# A Minibinder Against a Bacterial mRNA Interferase

The starting design is a helical minibinder of 71 residues that rests mainly its first and fourth helices against the target, a bacterial mRNA interferase.

Target sequence: MSRVREAPIAPAVRRRGEIWFADLDPIVGREQAGRRPVLIISDDTFSNGPADLVIVCPMTSTLRPIRSFVVIAPPEGGVTVPSAIMCHQVRTISVKRLIERWGAVSGATQQKVSDIVRILIP

Starting design: MSDEEKALIIADVLKFAGFSDKEIKEIMKVVAKNPDYPRYLFKVINKKKGKSDEEIEKIIKFFVILRKQLQ

This is the structural model for those sequences.
């Protein structure tokens, strides 16, 4: 488990723009099974609401020159290596899959991710 | 974000999903004419991945509701 830069989770607080280490099922392509960081893109009301769900973009350290990948570098979001937010891999997951908060991305990163997701998701 | 930049992003995603250049060209014609192109794109991409029409519509309905709430 990577270092936590903030206090442990408050039960009611999961925020848009935060990166969390999470336990995921495989998405597509079998790039990674199990645990990986994800970016929360759902708003705070939904993410802390009664559905017990968050909407996330999974992340990978396998960088590719694909315009739907938004690359961030340490120390942004608490990542330890350059990592890509895969905006075309949006998923809804249970909040129970969130293990540990790593940090938050910049406003600029959040805006870029939002702009790309808006293009690709109805 | 400019329309050209949006088109490049969409083309990259379609190429990653396994569409040929010819297929991408045809899909982009629909995108250019359709104000609801994110719904169209989502259907086309997920059908390529083998998802059923029923699963796709369920996911779209969920995201449409959530998008309005997220603002």
């Amino acid at each position: 488990m990577s270092r936590v830069r903030e206090a442990p989770i408050a039960p009611a607080v999961r925020r848009r723009g935060e990166i969390w280490f999470a336990d995921l099922d495989p998405i597509v392509g079998r790039e990674q099974a199990g645990r990986r960081p994800v970016l929360i893109i759902s708003d705070d009301t939904f993410s802390n609401g009664p559905a017990d769900l968050v909407i996330v973009c999974p992340m990978t350290s396998t960088l590719r020159p694909i315009r739907s990948f938004v690359v961030i570098a340490p120390p942004e979001g608490g990542v330890t290596v350059p990592s890509a937010i895969m905006c075309h891999q949006v998923r809804t997951i249970s909040v129970k899959r969130l293990i540990e908060r790593w940090g938050a991305v910049s406003g600029a990163t959040q805006q870029k991710v939002s702009d790309i997701v808006r293009i690709l998701i109805p | 974000m400019s329309d050209e930049e949006k088109a490049l992003i969409i083309a990259d995603v379609l190429k990653f999903a396994g569409f040929s250049d010819k297929e991408i060209k045809e899909i982009m014609k629909v995108v250019a004419k359709n104000p609801d192109y994110p719904r169209y794109l989502f259907k086309v991409i997920n059908k390529k991945k083998g998802k059923s029409d029923e699963e796709i519509e369920k996911i779209i309905k969920f995201f449409v509701i959530l998008r309005k709430q997220l603002q």

Binder helix 1 lies across the target's Ile66, Arg67 and His88 and its helical residues Ile116, Ile119 and Leu120. Helix 4 covers target Phe46, Ile55, Val90 and Thr92, and joins helix 3 around the target's tail, Ile121 and Pro122.

Every structure and every change in binding described here is computed, not measured. Each mutant is compared with the current lead, the best design so far.

## The faces of helices 4 and 1

Q: Binder Phe62 rests on target Thr92, and binder Phe63 on target Val90 and Ile121. How does a mutant carrying F62A and F63G compare with the starting design?

A: It is predicted to underperform. Ala62 only grazes target Ile55 and Thr92, and Gly63 scarcely reaches the tail. Lost hydrophobic surface is a likely cause, and glycine may also loosen the helix, but the two mutations cannot be judged separately.

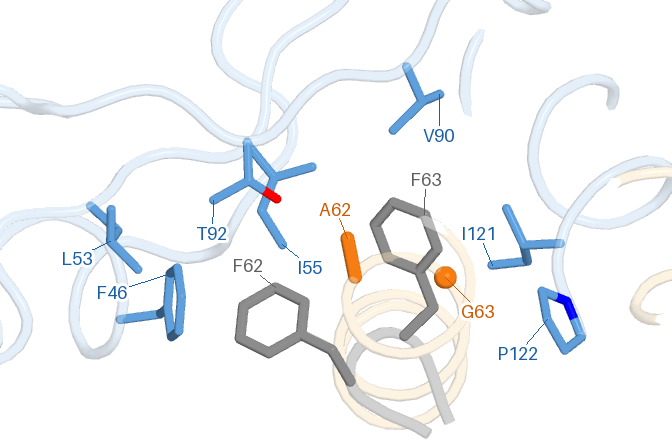
F62A and F63G near target Ile55, Val90, Thr92 and Ile121, with old side chains gray, new ones orange and target residues blue. In every panel, a dashed line is a polar contact in that particular model; the discussion ignores those that don't recur across predictions.

Q: Binder Leu66 sits against target Phe46 and Ile55. Is L66I predicted to strengthen or weaken binding?

A: Neither; predicted binding stays about the same, and leucine remains. Isoleucine meets the same partners, suggesting that this hydrophobic patch tolerates either branching pattern.

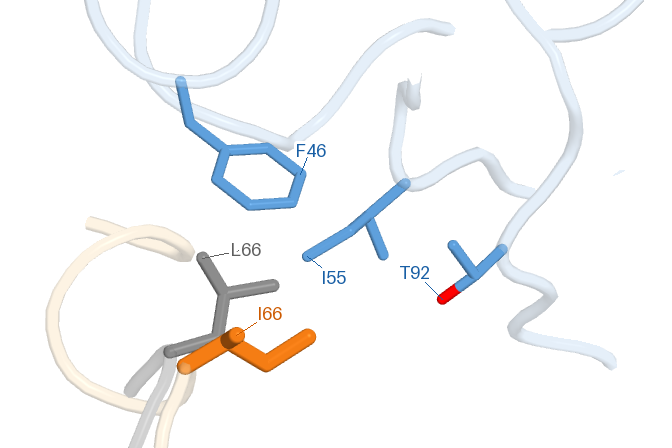
L66I beside target Phe46, Ile55 and Thr92.

Q: Binder Ile9 lies against target Arg67 and Ile116. Does I9W improve predicted binding?

A: No, it makes modelled binding far worse. Tryptophan keeps those partners and adds target Ser68 and Ile119, but binder Met1, Lys6 and Leu8 lose touch with target Asp115, Ile119 and Arg67, respectively. The bulky ring probably pries the start of helix 1 away.

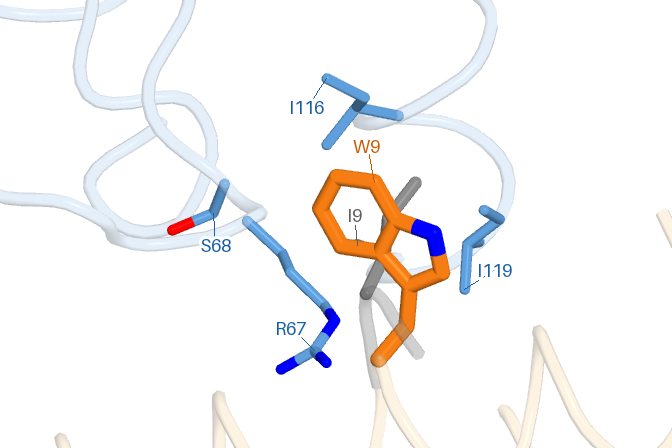
I9W among target Arg67, Ser68, Ile116 and Ile119.

## The margins of the interface

Q: Binder Leu41, in helix 3, has no consistent contact with the target. True or false: L41D would be expected to favor binding?

A: False; it is predicted to disfavor binding severely, and the mutant cannot be placed reliably on the target. Leucine may support the binder's own core, where a charged aspartate would be costly to bury.

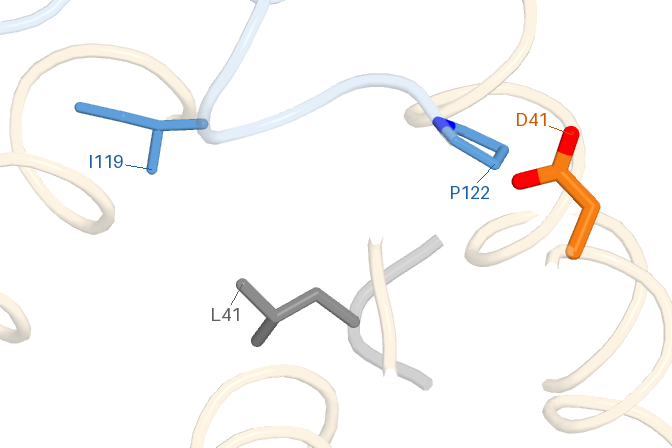
L41D, overlaid on the earlier design's pose, with target Ile119 and Pro122.

Q: Binder Ala17, in helix 1, also lacks a steady partner on the target. How does A17Y compare with the current lead?

A: It probably outperforms it, and this mutant becomes the current lead. Tyr17 leans on target His88 and hydrogen-bonds to its backbone. The longer side chain apparently spans a gap that alanine leaves open, supplying both a ring and a polar tip.

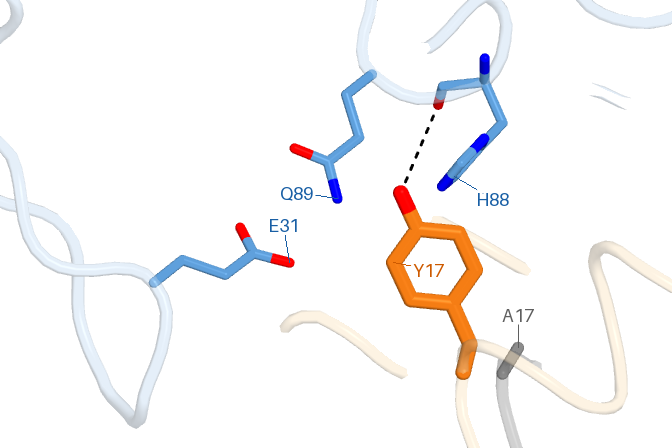
A17Y with target Glu31, His88 and Gln89.

## Around the target's tail

Q: Binder Ile59 makes no lasting target contact, while binder Leu66 touches target Phe46 and Ile55. Are I59E and L66F together predicted to strengthen or weaken binding?

A: They are predicted to strengthen it, and both are carried forward. Phe66 meets target Ile41, Ser42, Ile55 and Ile121, while Glu59 stays off the interface. The ring may fill the patch better, or glutamate may suit an exposed spot on the helix; this mutant cannot tell us which.

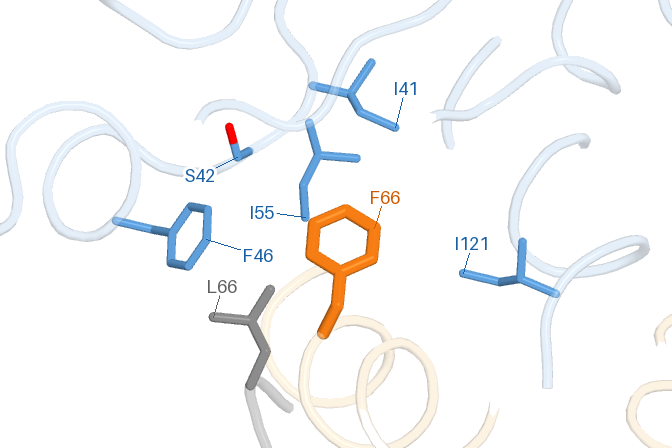
L66F among target Ile41, Ser42, Phe46, Ile55 and Ile121.

Q: Binder Phe42, in helix 3, lies against target Pro122. Does F42V improve predicted binding?

A: No, predicted binding worsens. Valine still reaches Pro122, but despite some gains elsewhere, binder Ile60 loses that proline, binder Phe66 loses target Ser42, and binder Arg67 loses its hydrogen bond to the backbone of target Arg118. The larger ring may help hold helix 4 in position.

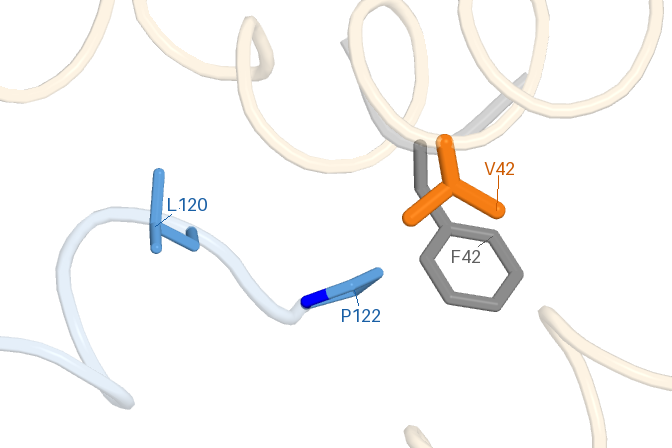
F42V beside target Leu120 and Pro122.

Q: The binder's Arg67 touches target Arg118 and hydrogen-bonds to the backbones of that residue and target Ile121. True or false: R67K would be expected to favor binding?

A: True, in the prediction, and R67K joins the current lead. Lysine keeps those interactions, adds a hydrogen bond from its own backbone to Arg118, and settles against target Ile121 and Pro122. Binder Leu70 also gains target Val117. Both side chains are positive, so the benefit probably comes from lysine's slimmer shape beside the target's arginine.

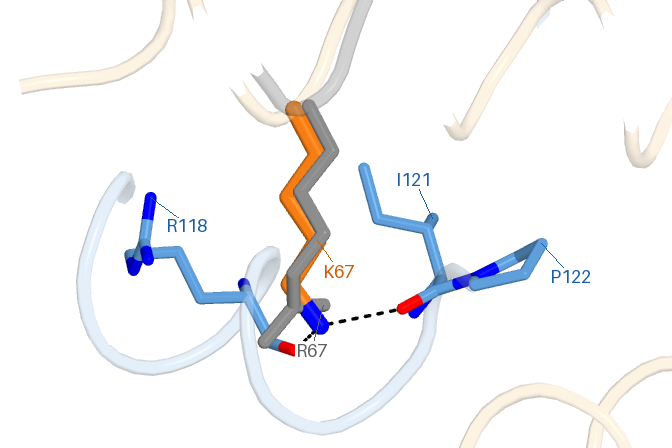
R67K with target Arg118, Ile121 and Pro122.

## The target's loops at Arg64 and His88

Q: Binder Asp12 contacts target Ile66 and Arg67, forming a salt bridge with that arginine and a hydrogen bond to its backbone. How does D12P compare with the current lead?

A: It is predicted to underperform by a wide margin. Pro12 merely brushes Ile66, and the polar links are gone. Proline also lacks the amide hydrogen a helix needs, so distortion may compound the loss.

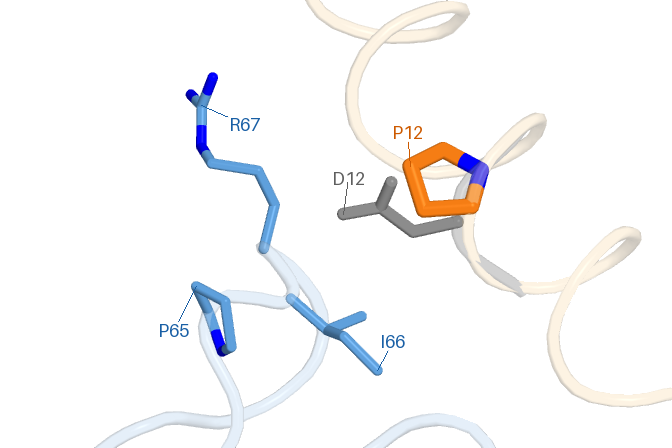
D12P beside target Pro65, Ile66 and Arg67.

Q: Binder Phe16 covers target Ile66, His88 and Gln89, and binder Phe63 covers target Val90, Ile121 and Pro122. Is F16D with F63Q predicted to strengthen or weaken binding?

A: It is predicted to weaken it. Asp16 keeps Ile66, forms a salt bridge with target Arg64 and hydrogen-bonds to His88, while Gln63 holds the tail but loses Val90. The new polar links probably do not repay the lost hydrophobic contact, though either mutation could be responsible.

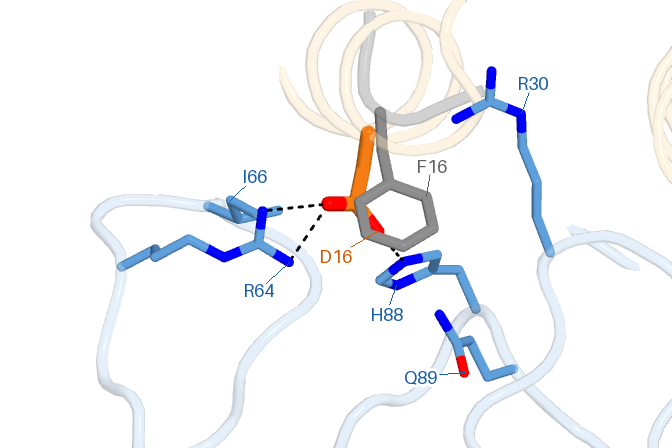
F16D with target Arg64, Ile66, His88 and Gln89.

Q: Take the same binder rings, Phe16 on the target's loops and Phe63 on its Val90 and tail. Does F16E with F63M improve predicted binding?

A: No, the prediction is roughly neutral, and the current lead stands. Glu16 pairs with target Arg64 and touches target Ile66, and Met63 meets the same tail residues as glutamine does. The contacts hardly distinguish this mutant from the previous one. Methionine's nonpolar character may matter, as may glutamate's longer reach and greater ease in a helix than aspartate.

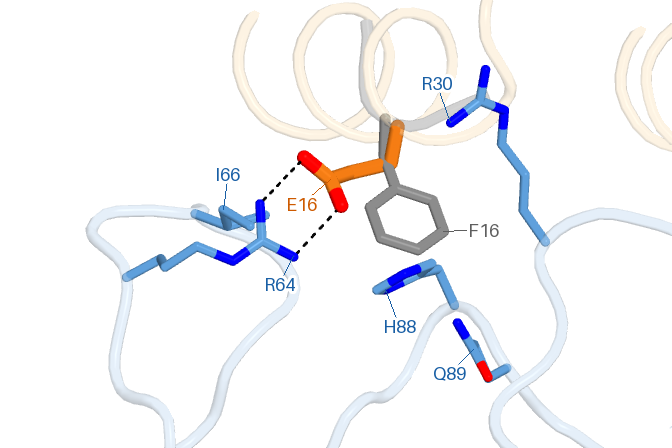
F16E with target Arg64, Ile66, His88 and Gln89.

Q: Binder Leu70 rests on target Ser114, Val117 and Arg118, with its backbone hydrogen-bonded to that arginine, and binder Phe16 still covers the loops. True or false: F16D with L70D would be expected to favor binding?

A: False; it is predicted to disfavor binding. Asp16 again engages target Arg64, Ile66 and His88, and Asp70 forms salt bridges with target Arg16 and Arg118. However, leucine's contacts disappear, as does the bond from binder Lys67's backbone to Arg118. Neither mutation is isolated, but salt bridges that compete with water may be poor substitutes for close packing.

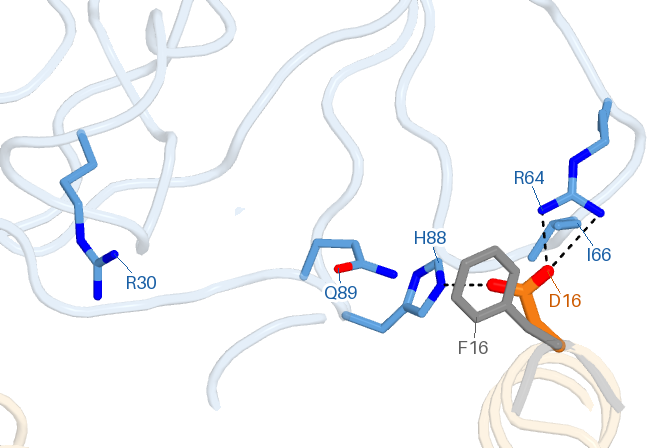
F16D near target Arg30, Arg64, Ile66 and His88.

## The Ile55 patch and the target's C-terminal helix

Q: Binder Val64 touches target Pro122, and binder Lys67 lies along target Arg118, Ile121 and Pro122, hydrogen-bonding to the backbone there. How does V64I with K67W compare with the current lead?

A: It probably underperforms. Ile64 only skims Pro122, and Trp67 contacts target Ile41, Val117 and Ile121 without lysine's hydrogen bonds. Binder Phe66 shifts from target Ile41 and Ile55 toward Phe46. Lost bonds and crowding are plausible causes, though V64I may contribute.

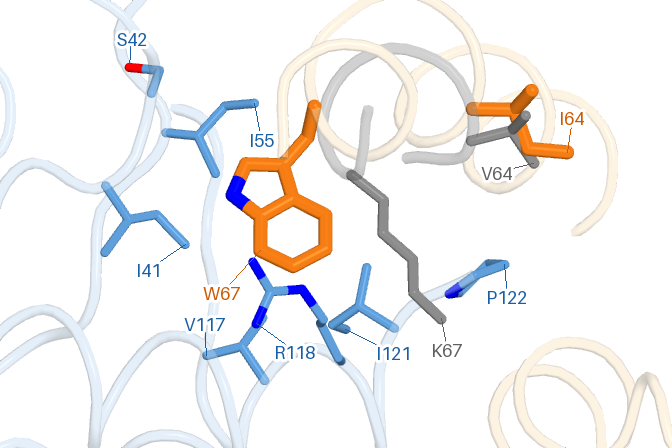
V64I and K67W, with the old binder overlaid on the new pose, near target Ile41, Val117, Arg118, Ile121 and Pro122.

Q: Binder Phe66 contacts target Ile41, Ser42, Ile55 and Ile121. Is F66L predicted to strengthen or weaken binding?

A: Neither; predicted binding is about the same, and phenylalanine stays. Leucine reaches the same residues, so the ring seems dispensable here. The earlier gain from I59E with L66F may therefore owe something to Glu59, although the current lead has since acquired Lys67.

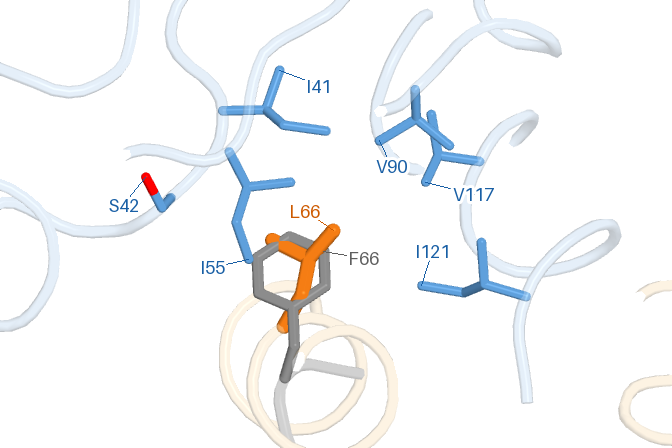
F66L among target Ile41, Ser42, Ile55 and Ile121.

Q: Binder Pro38, in helix 3, makes only glancing contact with target Ile119, Ile121 and Pro122. Does P38L improve predicted binding?

A: No, computed binding is far worse, and no dependable arrangement of the complex emerges. Proline may shape this end of the helix, or leucine may be too large for the space, but there are no reliable contacts to settle the matter.

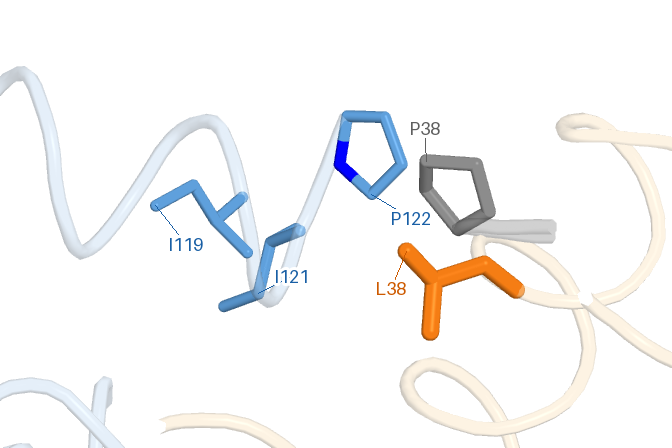
P38L near target Ile119, Ile121 and Pro122.

Q: Binder Met1 lies on target Asp115 and Ile119. True or false: M1Y would be expected to favor binding?

A: False; predicted binding is essentially unaffected, and methionine stays. Tyrosine keeps those partners and adds target Ile116, while binder Ile9 loses target Ile116 and Ser68. The gains and losses may cancel.

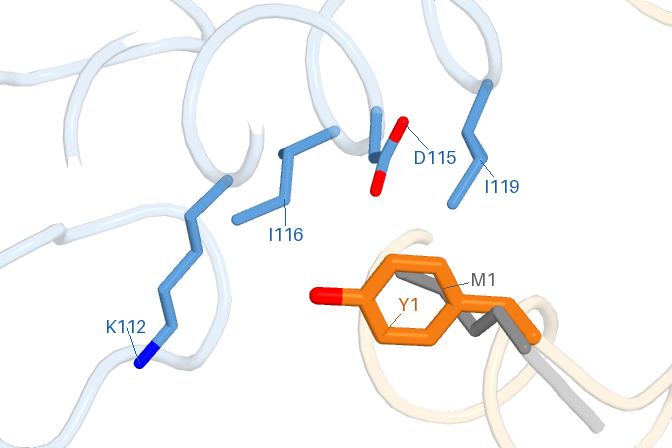
M1Y beside target Lys112, Asp115, Ile116 and Ile119.

## The whole interface

The best design of the series carries A17Y, I59E, L66F and R67K. It is predicted to bind far better than the starting design, and its interface is modelled with confidence.

Final design: MSDEEKALIIADVLKFYGFSDKEIKEIMKVVAKNPDYPRYLFKVINKKKGKSDEEIEKEIKFFVIFKKQLQ

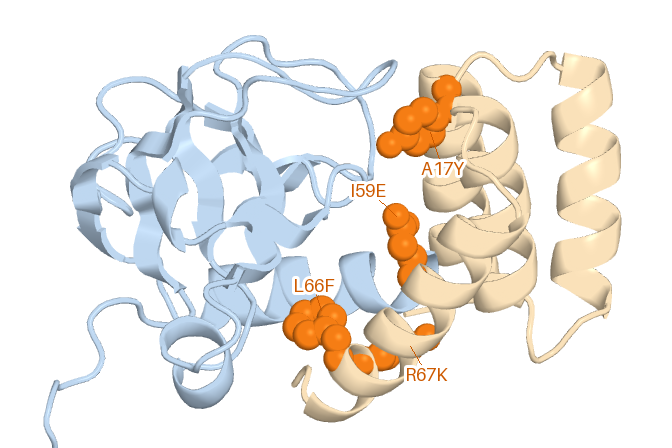
The final complex, with the target pale blue, the binder pale orange and side chains that differ from the start as orange spheres.

What does this target want from a binder? On helix 1, the predictions favor isoleucine at position 9, aspartate at 12 to engage target Arg67, and tyrosine at 17 to reach target His88. Phenylalanine serves at 16, although glutamate is tolerated there when paired with methionine at 63.

On helix 4, they favor substantial hydrophobic side chains at 62, 63 and 66, facing the target's Ile55 patch and tail, with some freedom of shape at 66. Lysine is preferred at 67, where it bonds to the target's backbone. Binder Phe42 and Leu70 flank this region and are worth keeping, as is Glu59, though its own contribution is unresolved.

The predictions disfavor tryptophan at binder position 9, proline at 12 and valine at 42. They also go against the paired mutations that strip the rings from 62 and 63, put aspartate at 16 alongside a polar residue at 63 or 70, or enlarge 64 and 67. Finally, they favor preserving binder Pro38 and Leu41, which contribute little direct contact but may maintain the shape on which the interface depends.